The target is an IS200-like transposase protein from Planctomycetia, and the sequence used here may represent a single domain. Its site for the binder combines a helical stretch with neighbouring strands and loops, where exposed glutamates lie among leucine, alanine and tyrosine side chains.

Target sequence: MPRPPRADEAGGLYHALNRANMRAEIFRKPEDYEAFERILAEGLELCEVELYSYQLMPNHYHLVLRPLADGEMSRFMGWVGGTHTMRRG

The binder is an antibody Fv with this starting sequence: VH: QVQLVQSGAEVKKPGSSVKVSCKASGGSISDYYVSWVRQAPGQGLEWMGRINPDSGNTNYAQKFQGRVTITADESTSTAYMELSSLRSEDTAVYYCASKDKDNIGRGNALDIWGQGTMVTVSS VL: DIQMTQSPSSLSASVGDRVTITCRASQGIIRLFAWYQQKPGKAPKLLIYDATSLETGVPSRFSGSGSGTDFTFTISSLQPEDIATYYCQQLMRSSPTFGGGTKVEIK

Predicted starting complex, target first:
């Protein structure tokens, strides 16, 4: 069977979700939200994606993204998730 | 440290094409995103497009899609912008500008600019 | 695309005056925002990145503020060498649009 289409094809709009496995809060203070916004800004600098909208909730976040080249959404989400985990720890 | 040096002024006829060069000296062009910005006489700045020289990936402003081609030659550390089907409204100064990929935290703000290339389109 | 509404389009002020220029984005921006200075006959020069951060070598009389949709550029005490046109730019989308510019002149 042919492989299904990639989720992060260039030009598509994708809804990305990240939810903490333990239902733990990932944003507790206003500073946590601001730090995450800086991570988003850095990701947009490093990766060829557009951020159309975002919603930050105490235990998860939603992003609407448009990758400008194949694979860039996955690269962006890897950066955001990895950097957020590292800077929280 | 890095300097962007552009090719000289050009006078073109309507319907022709122009190709402006932008040479990076003091570093490798692959270390930068390179953008092209134009400015018609007495007008504001207008972003045209960008290239990532590593991947060859380009993004163009919708206004120029289909008329602009941005390329890079890593061996000469030179970016190029070619604009086709020229009209008198394309008379402008064309700038190349870059952002160092390793200078994180600045967004894609354009911190290094070429001197500009005047392109005049007249019959 | 994100539209940038920059105001005023021109202003005239005396040496020593406080000058304020604004840009409003048609959509929210996460501090991906820059201000440029362009003197006559010269290429633009980056002054402020990340909405509030001064580029190296930029005098401290220049400052930027704002977030979301509303951004402000201030010259605390206008100097003769500050005669220029100033541009804002949003950096959030793949087509990073400029504001229309503000020409600053000395009275």
């Amino acid at each position: 069977m042919p492989r299904p289409p990639r989720a992060d094809e260039a030009g598509g709009l994708y809804h990305a979700l990240n939810r903490a496995n333990m239902r733990a809060e990932i944003f507790r203070k206003p500073e946590d939200y601001e730090a995450f916004e800086r991570i988003l800004a850095e990701g947009l600098e490093l990766c060829e994606v557009e951020l159309y909208s975002y919603q930050l909730m105490p235990n998860h976040y939603h992003l609407v993204l448009r990758p400008l080249a194949d694979g860039e959404m996955s690269r962006f989400m890897g950066w955001v998730g990895g950097t957020h985990t590292m800077r929280r720890g | 440290q890095v300097q962007l040096v552009q090719s000289g002024a050009e006078v073109k006829k309507p319907g022709s094409s122009v190709k402006v060069s932008c040479k990076a000296s003091g570093g490798s062009i692959s270390d930068y995103y390179v953008s092209w910005v134009r400015q018609a006489p007495g007008q504001g700045l207008e972003w045209m497009g960008r290239i990532n020289p590593d991947s060859g990936n380009t993004n163009y402003a919708q206004k120029f899609q289909g008329r602009v081609t941005i390329t890079a030659d890593e061996s000469t550390s030179t970016a190029y912008m070619e604009l086709s089907s020229l009209r008198s409204e394309d008379t402008a100064v064309y700038y190349c500008a870059s952002k160092d990929k390793d200078n994180i935290g600045r967004g894609n703000a354009l911190d290094i600019w070429g001197q500009g290339t005047m392109v005049t389109v007249s019959s | 695309d994100i539209q940038m509404t920059q105001s005023p389009s021109s202003l005239s002020a005396s040496v020593g005056d406080r000058v304020t220029i604004t840009c409003r984005a048609s959509q929210g921006i996460i501090r991906l925002f820059a201000w440029y200075q362009q003197k006559p006959g010269k290429a633009p020069k980056l002054l402020i990145y990340d909405a509030t951060s001064l580029e190296t070598g930029v005098p401290s009389r220049f400052s930027g503020s704002g977030s979301g949709t509303d951004f402000t550029f201030t010259i605390s005490s206008l100097q003769p060498e500050d005669i220029a046109t100033y541009y804002c730019q949003q950096l959030m989308r793949s087509s990073p649009t400029f504001g229309g510019g503000t020409k600053v002149e000395i009275k």

Binder residues are labelled VH or VL and numbered sequentially along each chain, while unlabelled residues belong to the target. All structures and outcomes are computational predictions that have not been tested experimentally.

In the starting design, CDR-H3 meets E45 and L46, and CDR-H2 reaches the loop residue E48. CDR-L1 lies against the helix around A41, and CDR-L3 contacts the strand from E50 to Y52. Each mutant is made from the running best and compared with it.

The first mutant combines VH S55K with VL M92Y, and its predicted affinity is higher. In CDR-L3, the methionine rests against L51. The tyrosine keeps that contact, extends to L44 and hydrogen bonds to the L51 backbone, which suits a ring that offers both a hydrophobic face and a polar tip. In CDR-H2, VH S55K merely trades a marginal contact with E48 for one with E72. VH R50 gains a salt bridge to E48, while VH I104 and VL I30 lose some packing. The tyrosine is the likelier source of the gain, although it is not tested alone. Both mutations are carried forward.

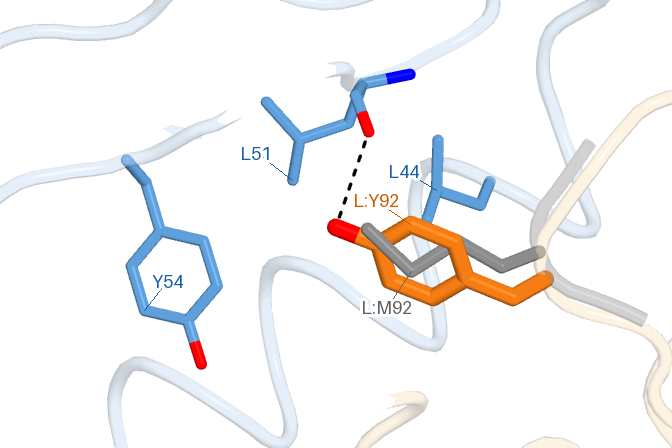
VL M92Y beside L44, L51 and Y54, with the old side chain in gray, the new one in orange and target residues in blue. These views use one predicted model apiece and draw its polar contacts as dashes; some don't hold up in repeat predictions, and the text doesn't count them.

Introducing VH Y33K, VL I30R and VL L32W together lowers predicted affinity sharply. In the running best, VL I30 covers E37 and A41, VL L32 covers A41 and L44, and VH Y33 in CDR-H1 only grazes E48. The mutant cannot be placed reliably on the target, so its contacts are unknown. Larger CDR-L1 side chains may fit poorly against the helix, but the loss cannot be assigned to any one mutation.

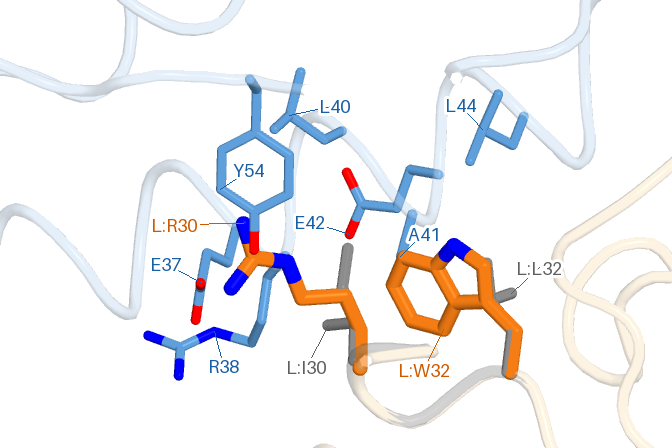
VL L32W and VL I30R, overlaid on the earlier design's pose near E37, A41 and L44.

VL R93K, in CDR-L3, scores below the running best. The arginine lies against Y52, whereas the lysine contacts E50 and hydrogen bonds to the L51 backbone. VL I30 also shifts from A41 to Y54, and the VH R50 salt bridge disappears. Since charge is conserved, the shape of the flat guanidinium group may be what matters beside this strand.

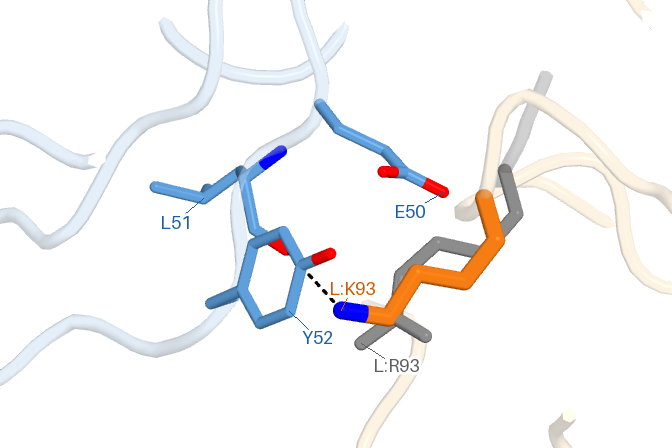
VL R93K with the target strand residues E50, L51 and Y52.

The CDR-L1 pair VL I30F and VL F33L is predicted to be severely damaging. No dependable binding geometry emerges to show what replaces the isoleucine's contacts with E37 and A41. A rigid phenyl ring may be too large for that space. VL F33 has no stable target contact, but its replacement could alter the support beneath the loop.

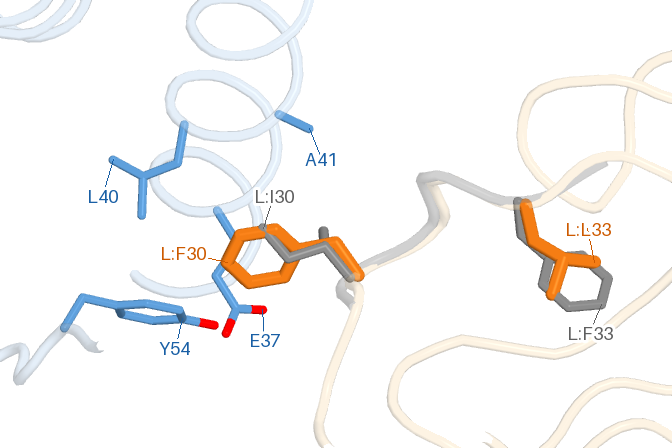
VL I30F and VL F33L, superimposed on the earlier design's pose with E37, L40, A41 and Y54.

With VH K101Q and VL S94F, predicted affinity decreases. VL S94 in CDR-L3 hydrogen bonds to E50 through both its backbone and its side chain. Phenylalanine retains the backbone bond but loses the other, and its ring lies against E48 and L68. VL I30 again moves from A41 to Y54, suggesting that the added bulk displaces the light chain. VH position 101 in CDR-H3 makes no lasting contact with either side chain, though removing a positive charge could matter near an acidic site.

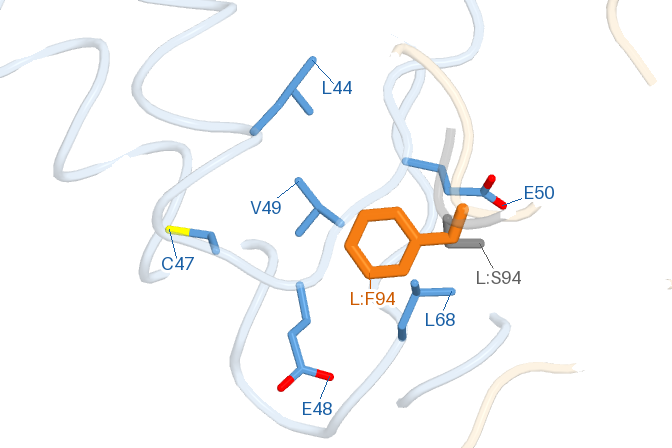
VL S94F among E48, E50, L68 and neighbouring target residues.

A mutant carrying VH G107A and VL L32S has lower predicted affinity. The alanine in CDR-H3 preserves the glycine's backbone hydrogen bond to E45 and adds packing there. The serine gives up the leucine's hold on A41 and L44, leaving only a faint contact with A41, and VL I30 also leaves A41. Loss of hydrophobic cover on the helix is a plausible cause, although the mutations are not separated.

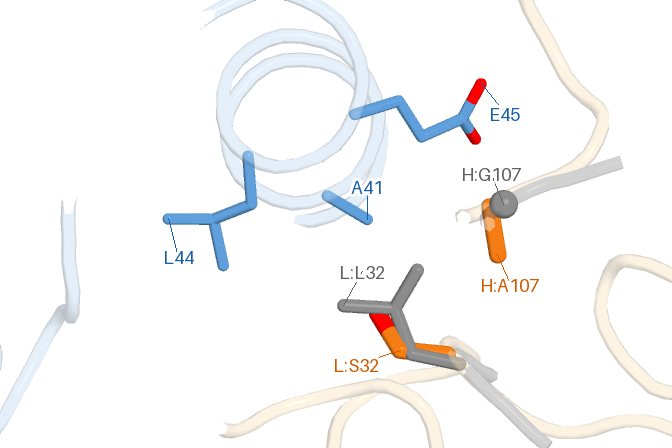
VL L32S and VH G107A alongside A41, L44 and E45.

VH N108K, in CDR-H3, increases predicted affinity. The asparagine scarcely reaches L44 and E45, but the longer lysine hydrogen bonds to the backbone of both. Carbonyl groups near the end of a helix often lack partners, so an ammonium group probably suits this spot. The gain comes despite loss of the VH R50 salt bridge and a close approach of VH K55 to the like-charged R75. The mutation joins the running best.

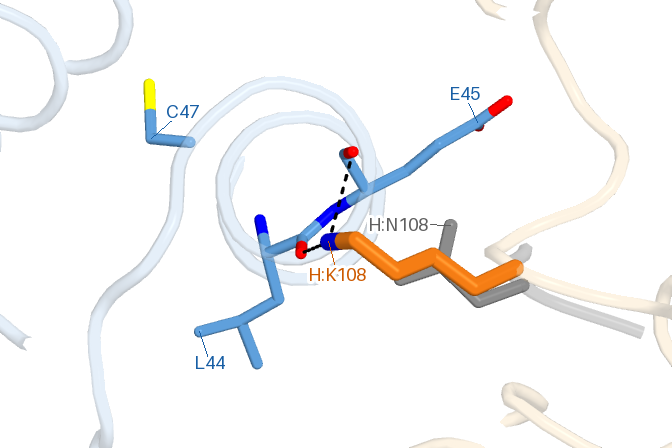
VH N108K next to L44, E45 and C47.

The adjacent CDR-H3 mutations VH R106K and VH G107V score below this new running best. Both original residues make backbone hydrogen bonds to E45, and neither replacement does: the lysine only brushes E45, and the valine simply rests against it. VH K108 also loses its bond to the E45 backbone. A branched residue in place of glycine may disfavour the loop shape that these bonds require.

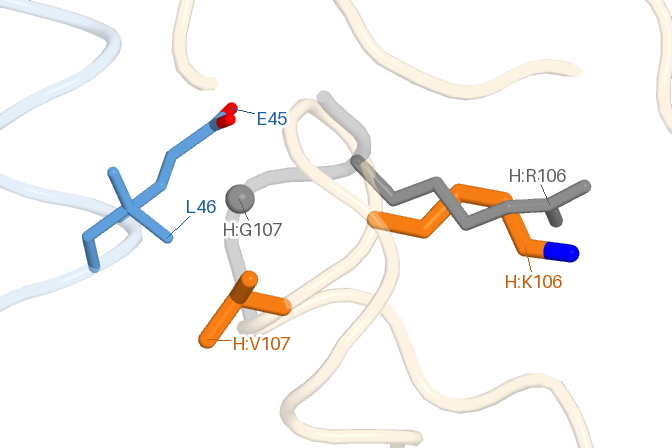
VH G107V and VH R106K near E45 and L46, with the old binder overlaid on the new pose.

Pairing VH N57R with VH R106H leaves predicted affinity about the same. In CDR-H2, the arginine replaces a hydrogen bond to E48 with a salt bridge and lies along E48 and A69. The histidine loses the backbone bond that VH R106 makes to E45. The gain and loss may cancel, or both may be small. Neither mutation is retained.

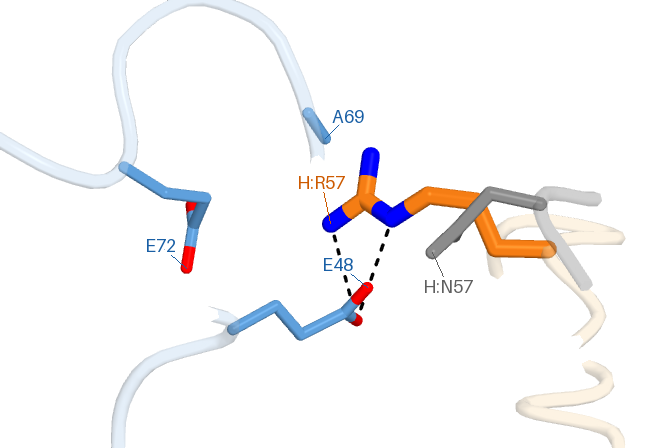
VH N57R with E48, A69 and E72.

VH G105F alone is predicted to be damaging. The glycine's backbone hydrogen bonds to E45, whereas the phenylalanine finds no consistent target contact. E45 also loses its salt bridge with VH K99 and its bond to the VH R106 backbone, and it ends up near the acidic VL D50. Glycine probably permits a CDR-H3 conformation that gathers these polar groups around the glutamate.

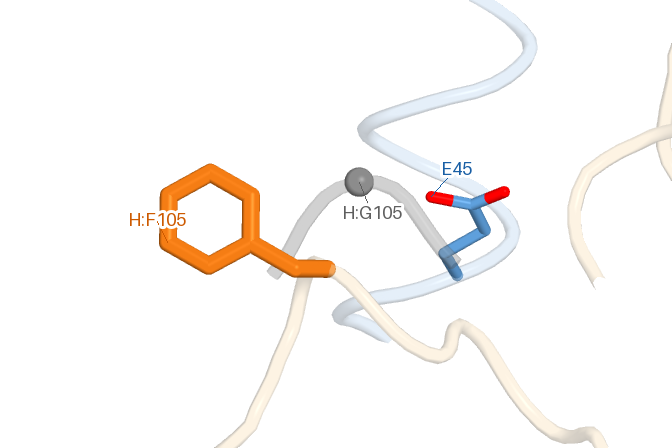
VH G105F and the target residue E45.

VL S94T is predicted to be tolerated, with little change in either direction. Threonine keeps the serine's backbone and side-chain bonds to E50, and adds packing against E50 and L68. Elsewhere, VH K108 loses its bond to L44, and VH K55 no longer sits close to R75. There appears to be room for an extra methyl group but no net benefit, and the running best keeps serine.

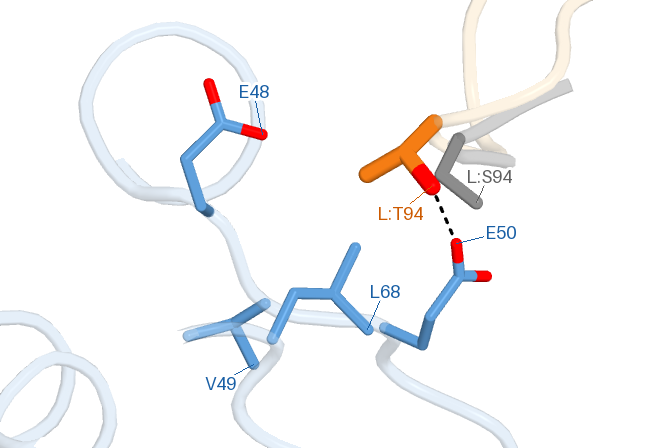
VL S94T beside E48, V49, E50 and L68.

For VL I30A, predicted affinity is much lower. The isoleucine's contacts with E37 and A41 give way to a glancing contact with Y54, and the nearby VL L32 loses L44. As a single mutation, this isolates the importance of the isoleucine side chain, which seems both to cover the helix and to help seat the rest of CDR-L1.

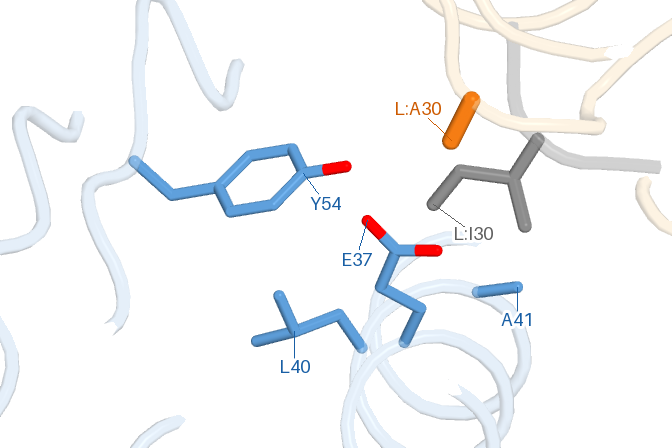
VL I30A with E37, L40, A41 and Y54.

On its own, VL L32W scores far below the running best. Leucine spans A41 and L44, while tryptophan lies against A41 and E45 and hydrogen bonds to the A41 backbone. New contacts appear elsewhere, including a salt bridge from VL R31 to E42, but VL S94 loses its backbone bond to E50. The large indole probably shifts the binder, and the added contacts do not make up for the original fit.

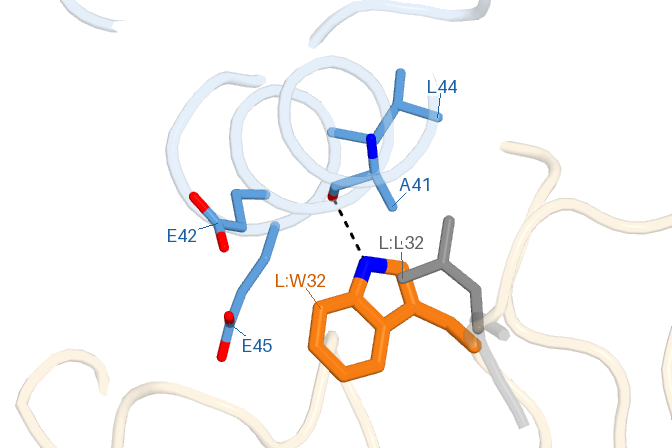
VL L32W beside A41, E42, L44 and E45.

Combining VH N57H with VH I104Y decreases predicted affinity. The histidine maintains the hydrogen bond to E48 and adds packing with E48 and A69, and the tyrosine in CDR-H3 contacts L46 as isoleucine does. These local contacts do not explain the decline. However, VH K108 loses its bonds to the L44 and E45 backbone, so the larger ring may disturb the loop. Neither mutation is kept.

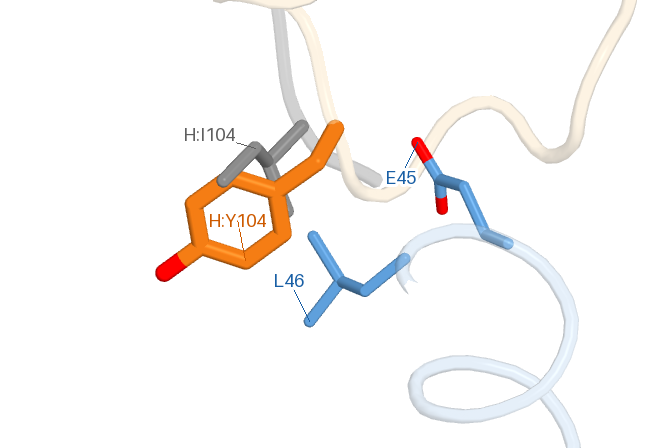
VH I104Y next to E45 and L46.

The combination of VH K55S, VH N57H and VL S94A is predicted to be advantageous. Restoring VH S55 removes a salt bridge with E72, but also the likely repulsion from R75. The histidine lies against E48 in place of the asparagine's hydrogen bond. Alanine loses the serine's side-chain bond to E50, yet keeps the backbone bond and sits snugly against that residue, so the hydroxyl appears dispensable. VL R93 gains contact with E50, and VH K108 releases L44 while holding E45. No single mutation can be credited, and all three enter the running best.

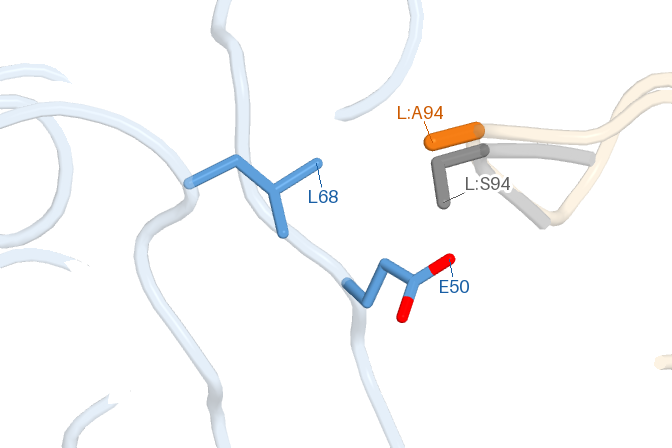
VL S94A with E50 and L68.

VL I30G together with VL L32V gives a steep decrease in predicted affinity. Both mutations shorten side chains that cover E37, A41 and L44, and the resulting complex is too uncertain for its contacts to be read. The outcome is consistent with CDR-L1 needing aliphatic side chains long enough to reach the helix.

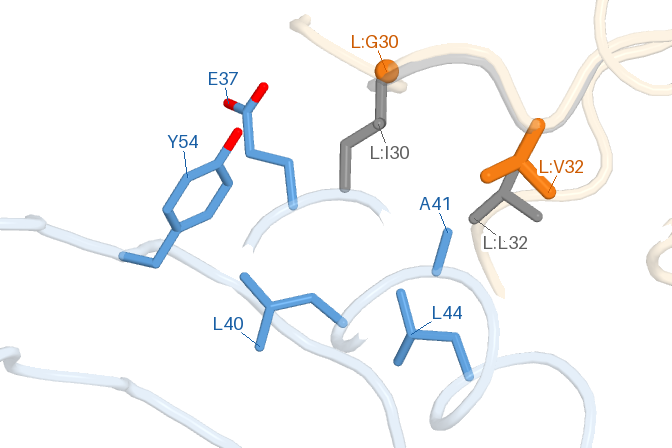
VL L32V and VL I30G, placed on the earlier design's pose near E37, A41 and L44.

A mutant with VH I104L, VH G107F and VL A94P has far lower predicted affinity. Leucine loosens the isoleucine's contact with L46, while phenylalanine keeps the backbone bond to E45 and adds packing against A41 and E45. Proline contacts E50 and L68 but has no amide hydrogen, and the backbone bond to E50 disappears. Although VH N52 and VH K108 gain hydrogen bonds, VL I30 loses E37 and VL L32 loses L44. Any of the three mutations may contribute, and none is carried forward.

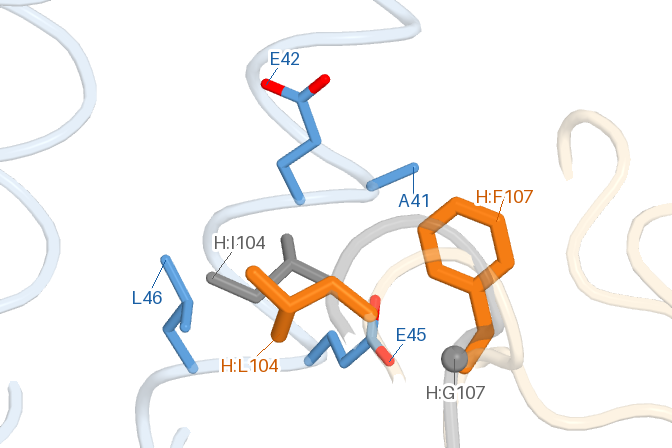
VH G107F and VH I104L with A41, E42, E45 and L46.

The best design overall differs from the start by VH N57H, VH N108K, VL M92Y and VL S94A. Its predicted affinity is much higher than that of the starting design, and its interface is modelled with confidence.

Final sequence: VH: QVQLVQSGAEVKKPGSSVKVSCKASGGSISDYYVSWVRQAPGQGLEWMGRINPDSGHTNYAQKFQGRVTITADESTSTAYMELSSLRSEDTAVYYCASKDKDNIGRGKALDIWGQGTMVTVSS VL: DIQMTQSPSSLSASVGDRVTITCRASQGIIRLFAWYQQKPGKAPKLLIYDATSLETGVPSRFSGSGSGTDFTFTISSLQPEDIATYYCQQLYRASPTFGGGTKVEIK

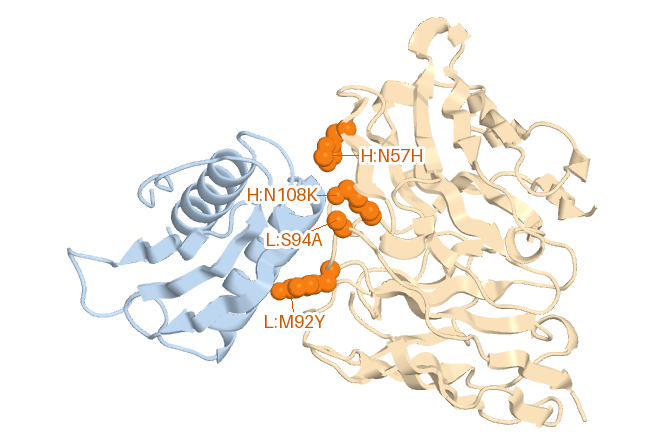
The whole final complex, with the target in pale blue, the binder in pale orange and side chains that differ from the start as orange spheres.

Against this target, the predictions favour medium-sized aliphatic side chains on the helix, with VL I30 over E37 and A41 and VL L32 over A41 and L44. Around E45, they favour a salt bridge from VH K99, backbone hydrogen bonds from VH G105, R106 and G107, and a lysine at VH 108 that reaches the target backbone, while VH I104 covers L46. Along the strand, the preferred arrangement is a tyrosine at VL 92 spanning L44 and L51, arginine rather than lysine at VL 93, and a small residue at VL 94 whose backbone can bond to E50. E48 is met by the polar VH H57 and N59, though the evidence for a particular side chain there is weaker.

The predictions argue against shrinking or enlarging VL I30 and L32, and against replacing the CDR-H3 glycines, most clearly VH G105. Phenylalanine or proline at VL 94 and replacements of VH I104 also look unfavourable, although they appear only alongside other mutations. Added bulk is best avoided wherever it costs the close fit on the helix or the backbone hydrogen bonds to E45 and E50.